# A minibinder for Streptomyces ribosomal protein S1

The starting design is an 84-residue helical minibinder modelled against small subunit ribosomal protein S1 from Streptomyces, or possibly one domain of it. All structures and binding outcomes described here come from computation, not experiment.

Target sequence: MQNINNLQPGTVCRGVVTAASATILFVDLDGVPGVVTAPNLSWRRFTHPEQVAQIGEEVVAVVLSIDTDRNQVSLSLKELQHDPFVDFAATQLGTTTTGTVDKVTPIGVFLTLQQDISGLLPAADLTGALKSAEIGEEYNVVVSSINLNERRITLAPTG

Starting design: RIDLKEIYEALKELAEEEIFKFKLSTKEEKEFEEEVEEILEELKKYLKDDKKFFKSLKKLAKFIKDKLGGFSSSEINFYVDFFE

The two are predicted to dock like this:
């Protein structure tokens, strides 16, 4: 039987998923209630928490915080998962890659570069065919800068 | 020079997309929509005041990241960076 007093932020623990709402997985940590909120579930896109871990599944999680008043522990699954953004950042700066237009906005054109990895070509840098870009079109773009902490990829047109 | 009304409309669309992705129950959707609508009304109120608009944009960014953006929704970060 797990004791909540033996847990602290950073503790790695095992638990079993007991329930899910639209945005939360509920996890039993051997008698201690835990929750994984949407921001802490996955580095990948999902539409329901059970896509990340099914009810009844054993998971390994990291304690983020402890709420003794609610007898509840906040957990992260994603901190123990591979983060594909880090791989992209480590290998793709300065490269030319193909992006697919995802959204056209007042600040620029967002292009999907890989699954769940997108960048912005700023409006001020739009040239040629990109000025009339439409969703679904493919363009060659340069990965001109990456901010790892903000998970921002800035793109430039090819020269 | 980008019009704050255009930015507001883009942020409204972004917030609606983020809520929709989770396939929320009718009750959860209503609660999140009400919280987001309050912030959006502040943004709309401040279409002529860059500083107050930016303050309200940061509230929206925090709401999306804290409640909805558990995966890599970086779009809101670009809007925040645009005003910094």
């Amino acid at each position: 039987m797990q004791n909540i007093n033996n847990l602290q932020p950073g503790t790695v623990c095992r638990g079993v998923v007991t329930a899910a709402s639209a945005t939360i997985l509920f996890v039993d940590l051997d008698g201690v209630p835990g929750v994984v909120t949407a921001p802490n579930l996955s580095w990948r896109r999902f539409t329901h928490p059970e896509q990340v871990a099914q009810i009844g599944e054993e998971v390994v999680a990291v304690v983020l915080s402890i709420d003794t008043d609610r007898n509840q522990v906040s957990l992260s699954l994603k901190e123990l998962q591979h983060d594909p953004f880090v791989d992209f950042a480590a290998t793709q700066l300065g490269t030319t890659t193909t992006g697919t237009v995802d959204k056209v906005t007042p600040i620029g054109v967002f292009l999907t570069l890989q699954q769940d990895i997108s960048g912005l070509l700023p409006a001020a840098d739009l040239t040629g065919a990109l000025k009339s870009a439409e969703i679904g079109e493919e363009y060659n773009v340069v990965v001109s800068s990456i901010n790892l902490n903000e998970r921002r990829i800035t793109l430039a047109p090819t020269g | 020079r980008i019009d704050l009304k255009e930015i507001y409309e883009a942020l409204k669309e972004l917030a609606e997309e983020e809520i929709f992705k989770f396939k929320l129950s009718t009750k959860e959707e209503k609660e999140f929509e009400e919280e987001v609508e309050e912030i959006l009304e502040e943004l709309k109120k401040y279409l002529k005041d860059d500083k107050k608009f930016f303050k309200s944009l940061k509230k929206l960014a925090k709401f999306i990241k804290d409640k909805l953006g558990g995966f890599s929704s970086s779009e809101i970060n670009f809007y925040v960076d645009f005003f910094e």

The binder sits mainly on its first and fourth helices. Its Ile2, Glu6, Ile7, Ala10, Tyr79 and Phe82 gather around the target's nonpolar Pro106–Ile107 loop. Binder Phe78 lies against target Phe110, Leu120, Arg152 and Ile153. Salt bridges join binder Glu17 and Glu75 to target Lys103, and binder Asp81 to target Arg152. Elsewhere, binder Phe22 meets target Thr23, Ala38 and Phe46, while binder Phe71 rests on target Arg44 and Arg45.

Each trial modifies the template, meaning the best design so far, and is compared with it.

## Trial 1: A10Q and F22S

With A10Q and F22S, predicted binding is much weaker. In helix 1, Gln10 keeps alanine's contact with target Pro106 and adds Thr105, but Ser22 loses the ring's packing against target Thr23, Ala38 and Phe46. Either the small polar serine or the bulkier glutamine could be responsible.

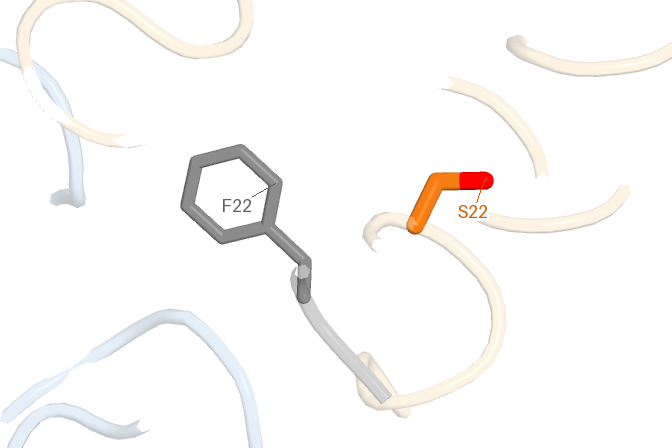
F22S, with the old binder laid onto the new pose, the old side chain gray and the new orange; target residues, blue in other close-ups, are too distant to appear. These views use one predicted model apiece and draw its polar contacts as dashes; the text follows the consensus of the predictions, so the two can differ.

## Trial 2: E17A and E28L

E17A with E28L reduces predicted binding. Ala17 gives up the salt bridge to target Lys103. In helix 2, position 28 goes from grazing target Ser21 and Ala22 to packing against Ile24. Binder Ile7 and Phe22 also lose contacts, so the new nonpolar contact apparently cannot cover the losses.

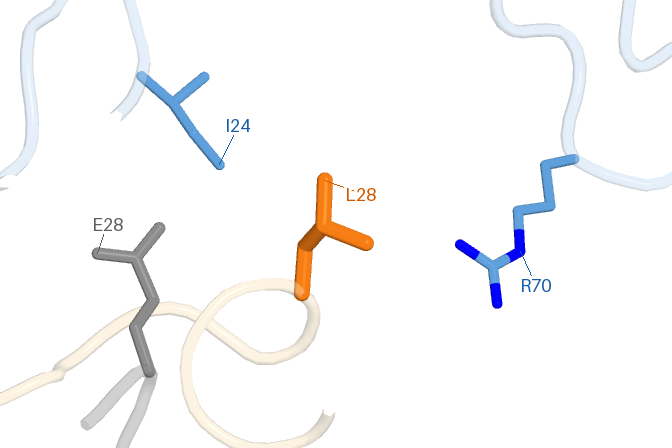
E28L near target Ile24 and Arg70, with the old binder laid onto the new pose.

## Trial 3: L14P and F82T

After L14P and F82T, the modelled interface deteriorates severely. Binder Leu14 had brushed target Lys103, and Phe82 had covered target Ile107; the variant cannot be placed reliably. Proline probably disrupts helix 1, and threonine offers less nonpolar surface than phenylalanine.

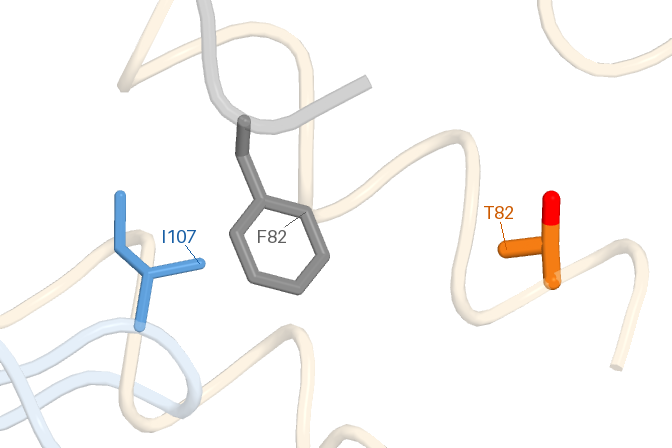
F82T beside target Ile107, with the variant laid onto the template's pose.

## Trial 4: L14D and L68Y

The replacements L14D and L68Y greatly reduce predicted binding, leaving no dependable pose. The leucines had only skimmed target Lys103 and Ala38, respectively, so lost contacts explain little. A charge in helix 1 or a large ring in helix 3 may disturb the binder's own packing.

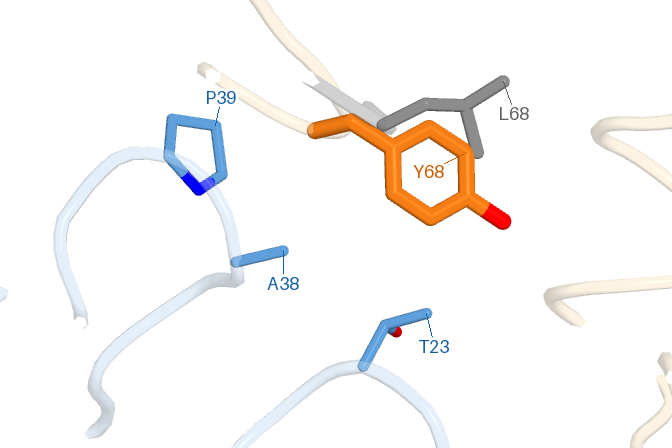
L68Y near target Thr23, Ala38 and Pro39, with the variant laid onto the template's pose.

## Trial 5: F71Y and F78S

F71Y and F78S leave predicted binding essentially unchanged and are not kept. In helix 4, Tyr71 loses the packing on target Arg44 but adds a hydrogen bond to Arg45. Ser78 reaches only Phe110 of the target patch that phenylalanine covered. A gain at one position may offset a loss at the other.

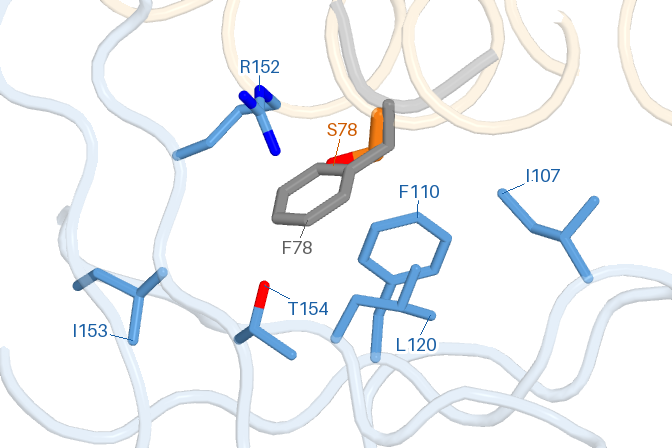
F78S facing target Phe110, Leu120, Arg152 and Ile153.

## Trial 6: E17P and F78L

Pairing E17P with F78L makes predicted binding far weaker. With the pose uncertain, neither position 17's former bridge to target Lys103 nor position 78's packing around target Phe110 has a clear successor. Since serine at 78 is tolerated alongside F71Y, the likelier cause is proline, which removes a charge and strains helix 1.

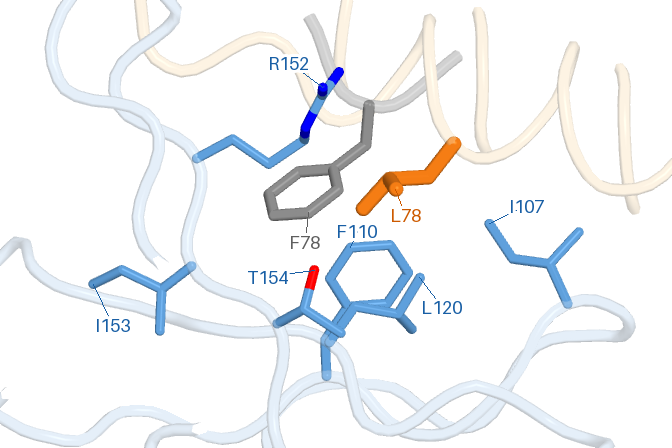
F78L with target Phe110, Leu120, Arg152 and Ile153.

## Trial 7: E6A and Y79M

E6A and Y79M sharply reduce predicted binding, and no reliable pose emerges. In the template, Glu6 lies against target Pro106 and Tyr79 against target Ile107. Shortening one side chain and removing the other's ring may loosen the hold on this loop.

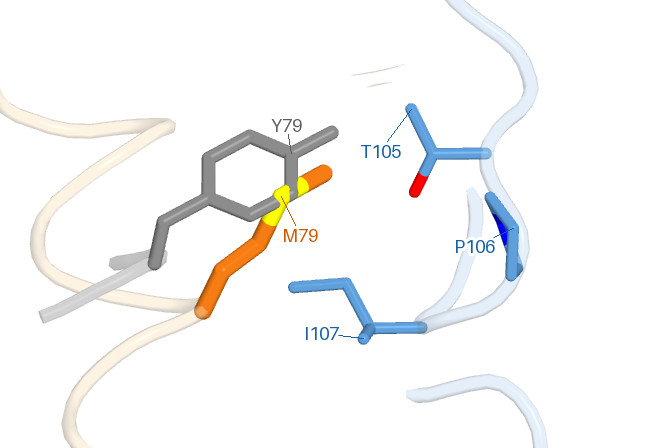
Y79M beside target Thr105, Pro106 and Ile107.

## Trial 8: I2P and K67N

With I2P and K67N, predicted binding is stronger, and both enter the template. Pro2, in the opening loop, keeps the contact with target Pro106 but drops Ile107, while binder Ile7 eases off Pro106. Asn67 in helix 3 grazes target Ala38, as lysine did, and also Pro39. These contacts do not explain the gain; proline may stiffen the chain's start.

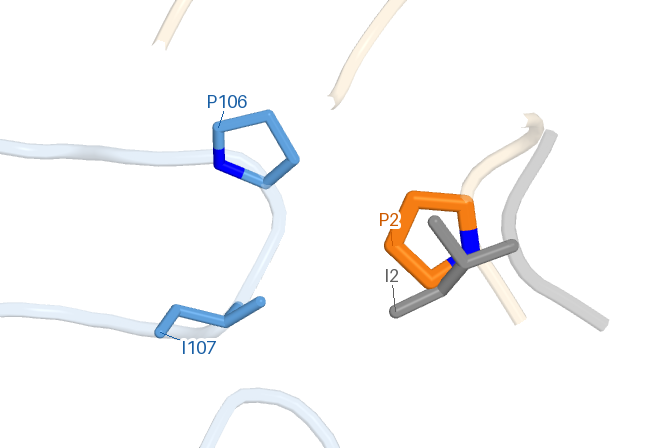
I2P beside target Pro106 and Ile107.

## Trial 9: E75L and Y79F

Under E75L and Y79F, the modelled interface deteriorates greatly, and the binder's placement becomes uncertain. Glu75 had packed against target Lys103 and Phe110 and paired with the lysine's charge, which leucine cannot do. That seems the larger loss, though removing the hydroxyl from binder Tyr79, beside target Ile107, may also matter.

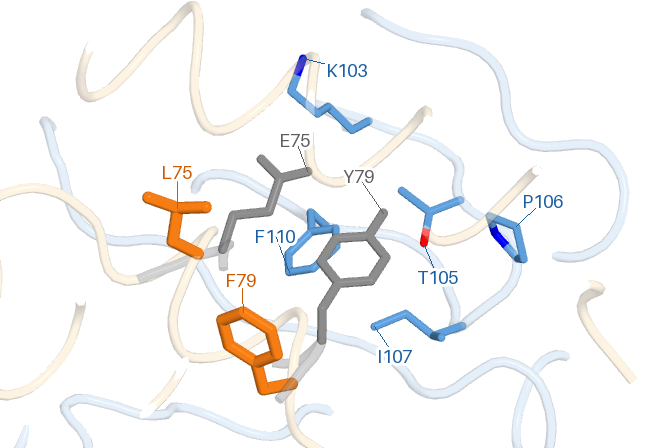
E75L and Y79F with target Lys103, Pro106, Ile107 and Phe110.

## Trial 10: I7M and K21V

I7M with K21V gives much weaker predicted binding. Met7 packs against target Ile107, which isoleucine only brushed. Lys21 had skimmed target Phe46 and Thr47, and valine skims only the latter. Binder Phe78 loses target Ile153. Such modest shifts hardly explain the drop, which may reflect altered packing of helix 1.

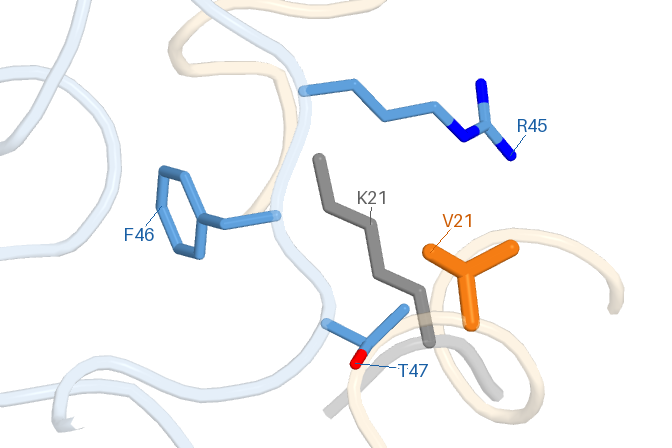
K21V near target Arg45, Phe46 and Thr47.

## Trial 11: L24F and F78H

L24F and F78H improve predicted binding and are carried forward. In a binder loop, Phe24 packs against target Ala22 and Thr23, which leucine scarcely reached. His78 keeps a ring against target Phe110, Leu120 and Arg152, and trades packing on Ile153 for a hydrogen bond to its backbone. Binder Glu18 also gains a salt bridge to target Arg45. Both the larger loop residue and the polar ring plausibly help.

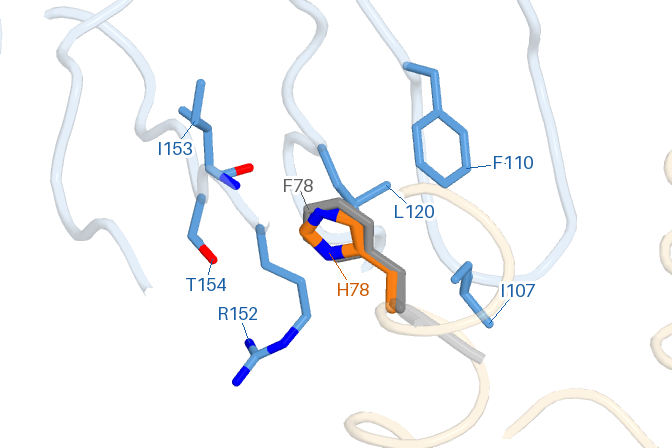
F78H among target Phe110, Leu120, Arg152 and Ile153.

## Trial 12: K21G and N67I

After K21G and N67I, predicted binding is about the same, so the template stays. Gly21 removes a positive charge near target Arg45 but also the packing on Thr47, effects that may cancel. Ile67, like asparagine, remains at the fringe of target Ala38 and Pro39.

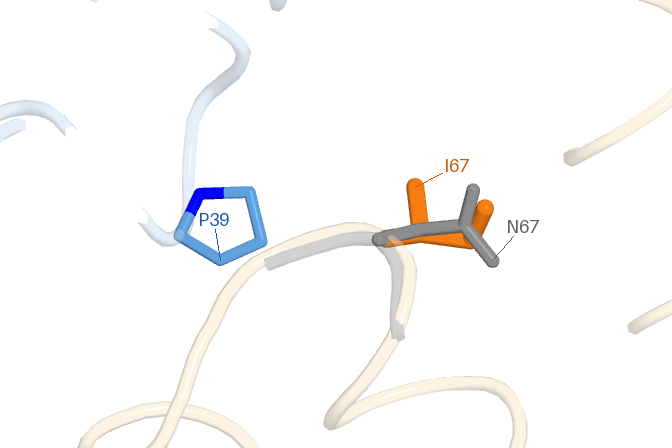
N67I near target Pro39.

## Trial 13: S72Y and N77Y

With S72Y and N77Y, the modelled interface improves, and this variant becomes the template. Ser72 had no stable partner, whereas the longer Tyr72 hydrogen-bonds to the backbone of target Phe46. Tyr77 still packs against target Glu150 and Arg152 but loses asparagine's bond to the Glu150 backbone. Binder Lys65 gains a bond to the target's Asn149 backbone, while binder Glu17 loses its salt bridge. Tyr72's reach is a plausible benefit, though neither replacement is tested alone.

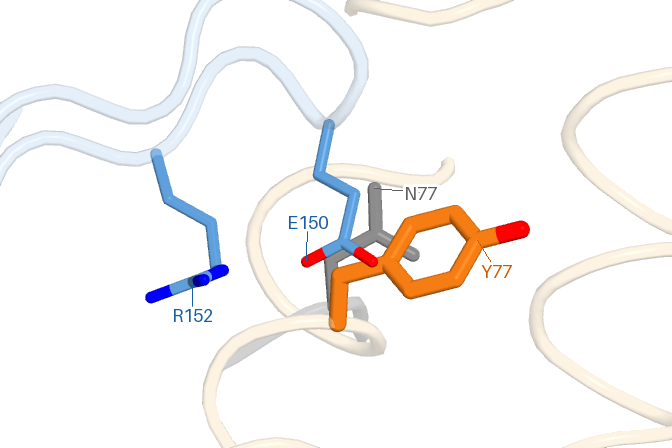
N77Y beside target Glu150 and Arg152.

## Trial 14: K23Q and Y79W

K23Q and Y79W reduce predicted binding substantially. Loop position 23 grazes target Ala22 before and after. Trp79 extends tyrosine's contact with target Ile107 to Pro106, but binder Glu6 and Ala10 lose Pro106, and binder Phe22 loses target Phe46. The larger ring may displace helix 1, outweighing a restored salt bridge from binder Glu17.

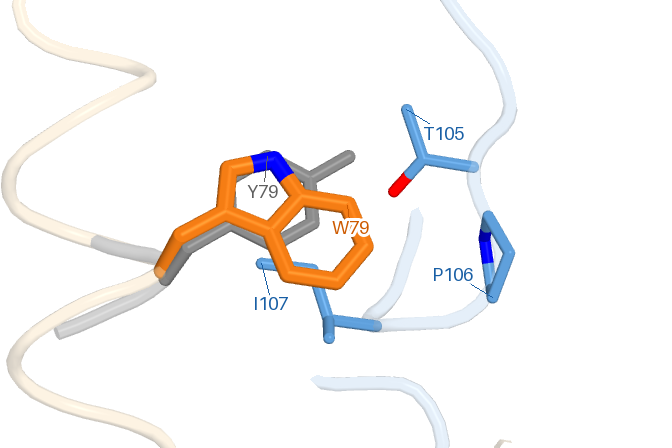
Y79W with target Thr105, Pro106 and Ile107.

## Trial 15: G70E and F71Q

Combining G70E and F71Q leaves predicted binding roughly level, and neither is kept. Glu70 packs against target Arg151, which glycine only brushed, and forms a salt bridge with target Lys78. Gln71 keeps phenylalanine's packing on target Arg45, loses Asp116 and hydrogen-bonds to the Ser42 and Arg44 backbones. Binder Lys65 loses its bond to target Asn149, perhaps offsetting these additions.

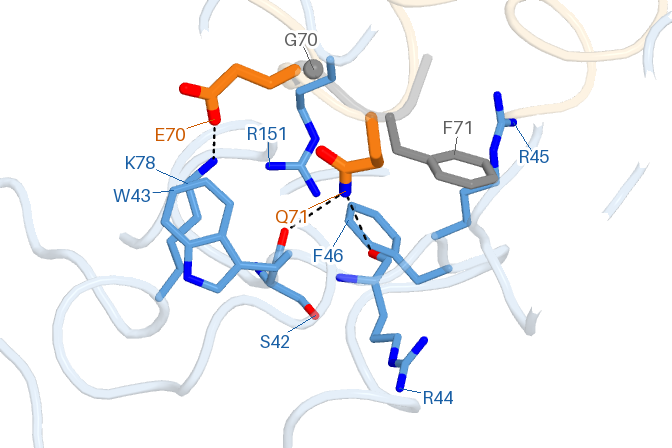
F71Q and G70E with target Ser42, Arg44, Arg45, Lys78 and Arg151.

## Trial 16: G70E and D81N

G70E with D81N makes no clear difference to predicted binding, so the template stands. Glu70 again engages target Lys78 and Arg151, and binder Lys65 again loses its bond. Asn81 retains aspartate's packing on target Arg152 without the charge pairing. One salt bridge may simply substitute for another.

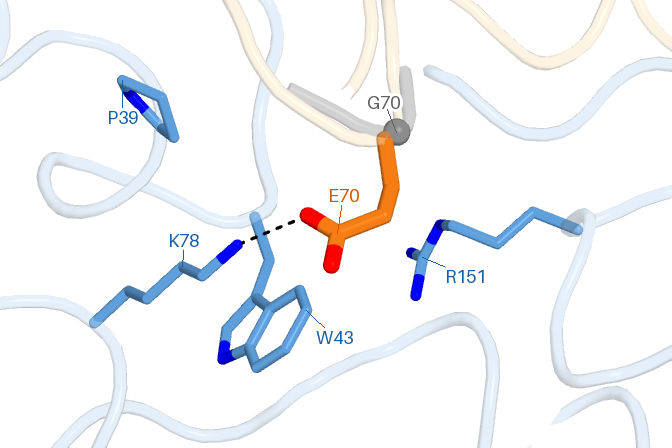
G70E near target Pro39, Trp43, Lys78 and Arg151.

## Trial 17: Y46N and F82Y

Under Y46N and F82Y, predicted binding is effectively unchanged, and neither is adopted. Binder position 46, in helix 2, has no lasting target contact either way. Tyr82 covers target Ile107 as phenylalanine did, suggesting that either ring serves.

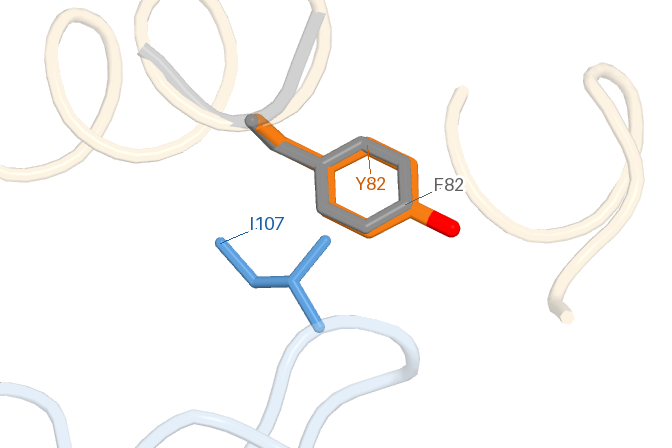
F82Y beside target Ile107.

## Trial 18: F22M and K65Q

F22M and K65Q leave predicted binding much as it was and are not retained. Met22 loses the ring's contacts with target Ala22, Thr23, Phe46 and Thr47, while Gln65 preserves lysine's bond to the target's Asn149 backbone. The contacts do not explain this tolerance, though binder Phe24 and Tyr72 may now support that region.

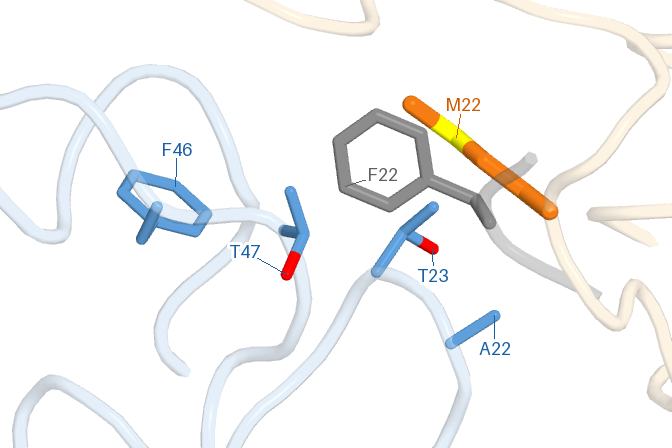
F22M with target Ala22, Thr23, Phe46 and Thr47.

## The design with I2P, L24F, K67N, S72Y, N77Y and F78H

The best design comes from trial 13, and its predicted binding is far stronger than the starting design's.

Final design: RPDLKEIYEALKELAEEEIFKFKFSTKEEKEFEEEVEEILEELKKYLKDDKKFFKSLKKLAKFIKDNLGGFYSSEIYHYVDFFE

In its confidently modelled interface, binder Glu29 also hydrogen-bonds to the target's Ser21–Thr23 loop. Binder His78 keeps its packing, but its bond to target Ile153 is no longer evident.

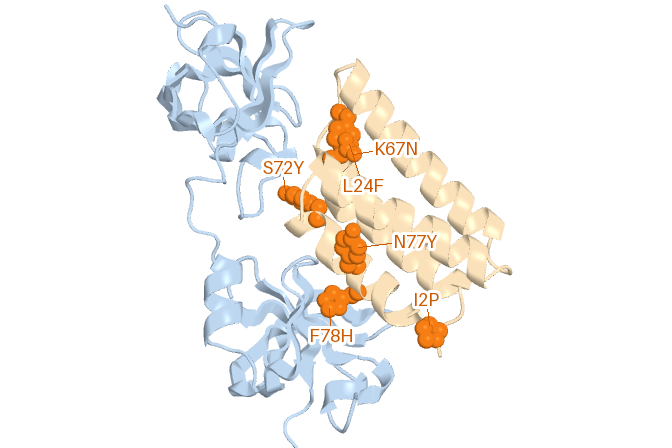
The final complex, with the target pale blue, the binder pale orange and side chains that differ from the start as orange spheres.

## What this target wants from a binder

The predictions favor a close, largely nonpolar fit around target Pro106 and Ile107, supplied by binder Pro2, Glu6, Ala10, Tyr79 and phenylalanine or tyrosine at 82. Along the target's strands, they favor acidic Glu75 opposite target Lys103, a compact histidine ring at 78 against target Phe110 and Leu120, and Tyr77 against target Glu150 and Arg152. Aromatic side chains at binder positions 24 and 72 extend the favored interface to target Thr23 and Phe46. Because replacements come in pairs, these individual preferences remain inferences.

The predictions disfavor proline within helix 1 and the pairs that remove binder Leu14 or Glu75. Every variant replacing Tyr79, even with another ring, fares much worse, as do A10Q with F22S and I7M with K21V. Added contacts alone do not ensure stronger predicted binding, so the safer course is to extend the interface while preserving how helices 1 and 4 enclose target Pro106 and Ile107.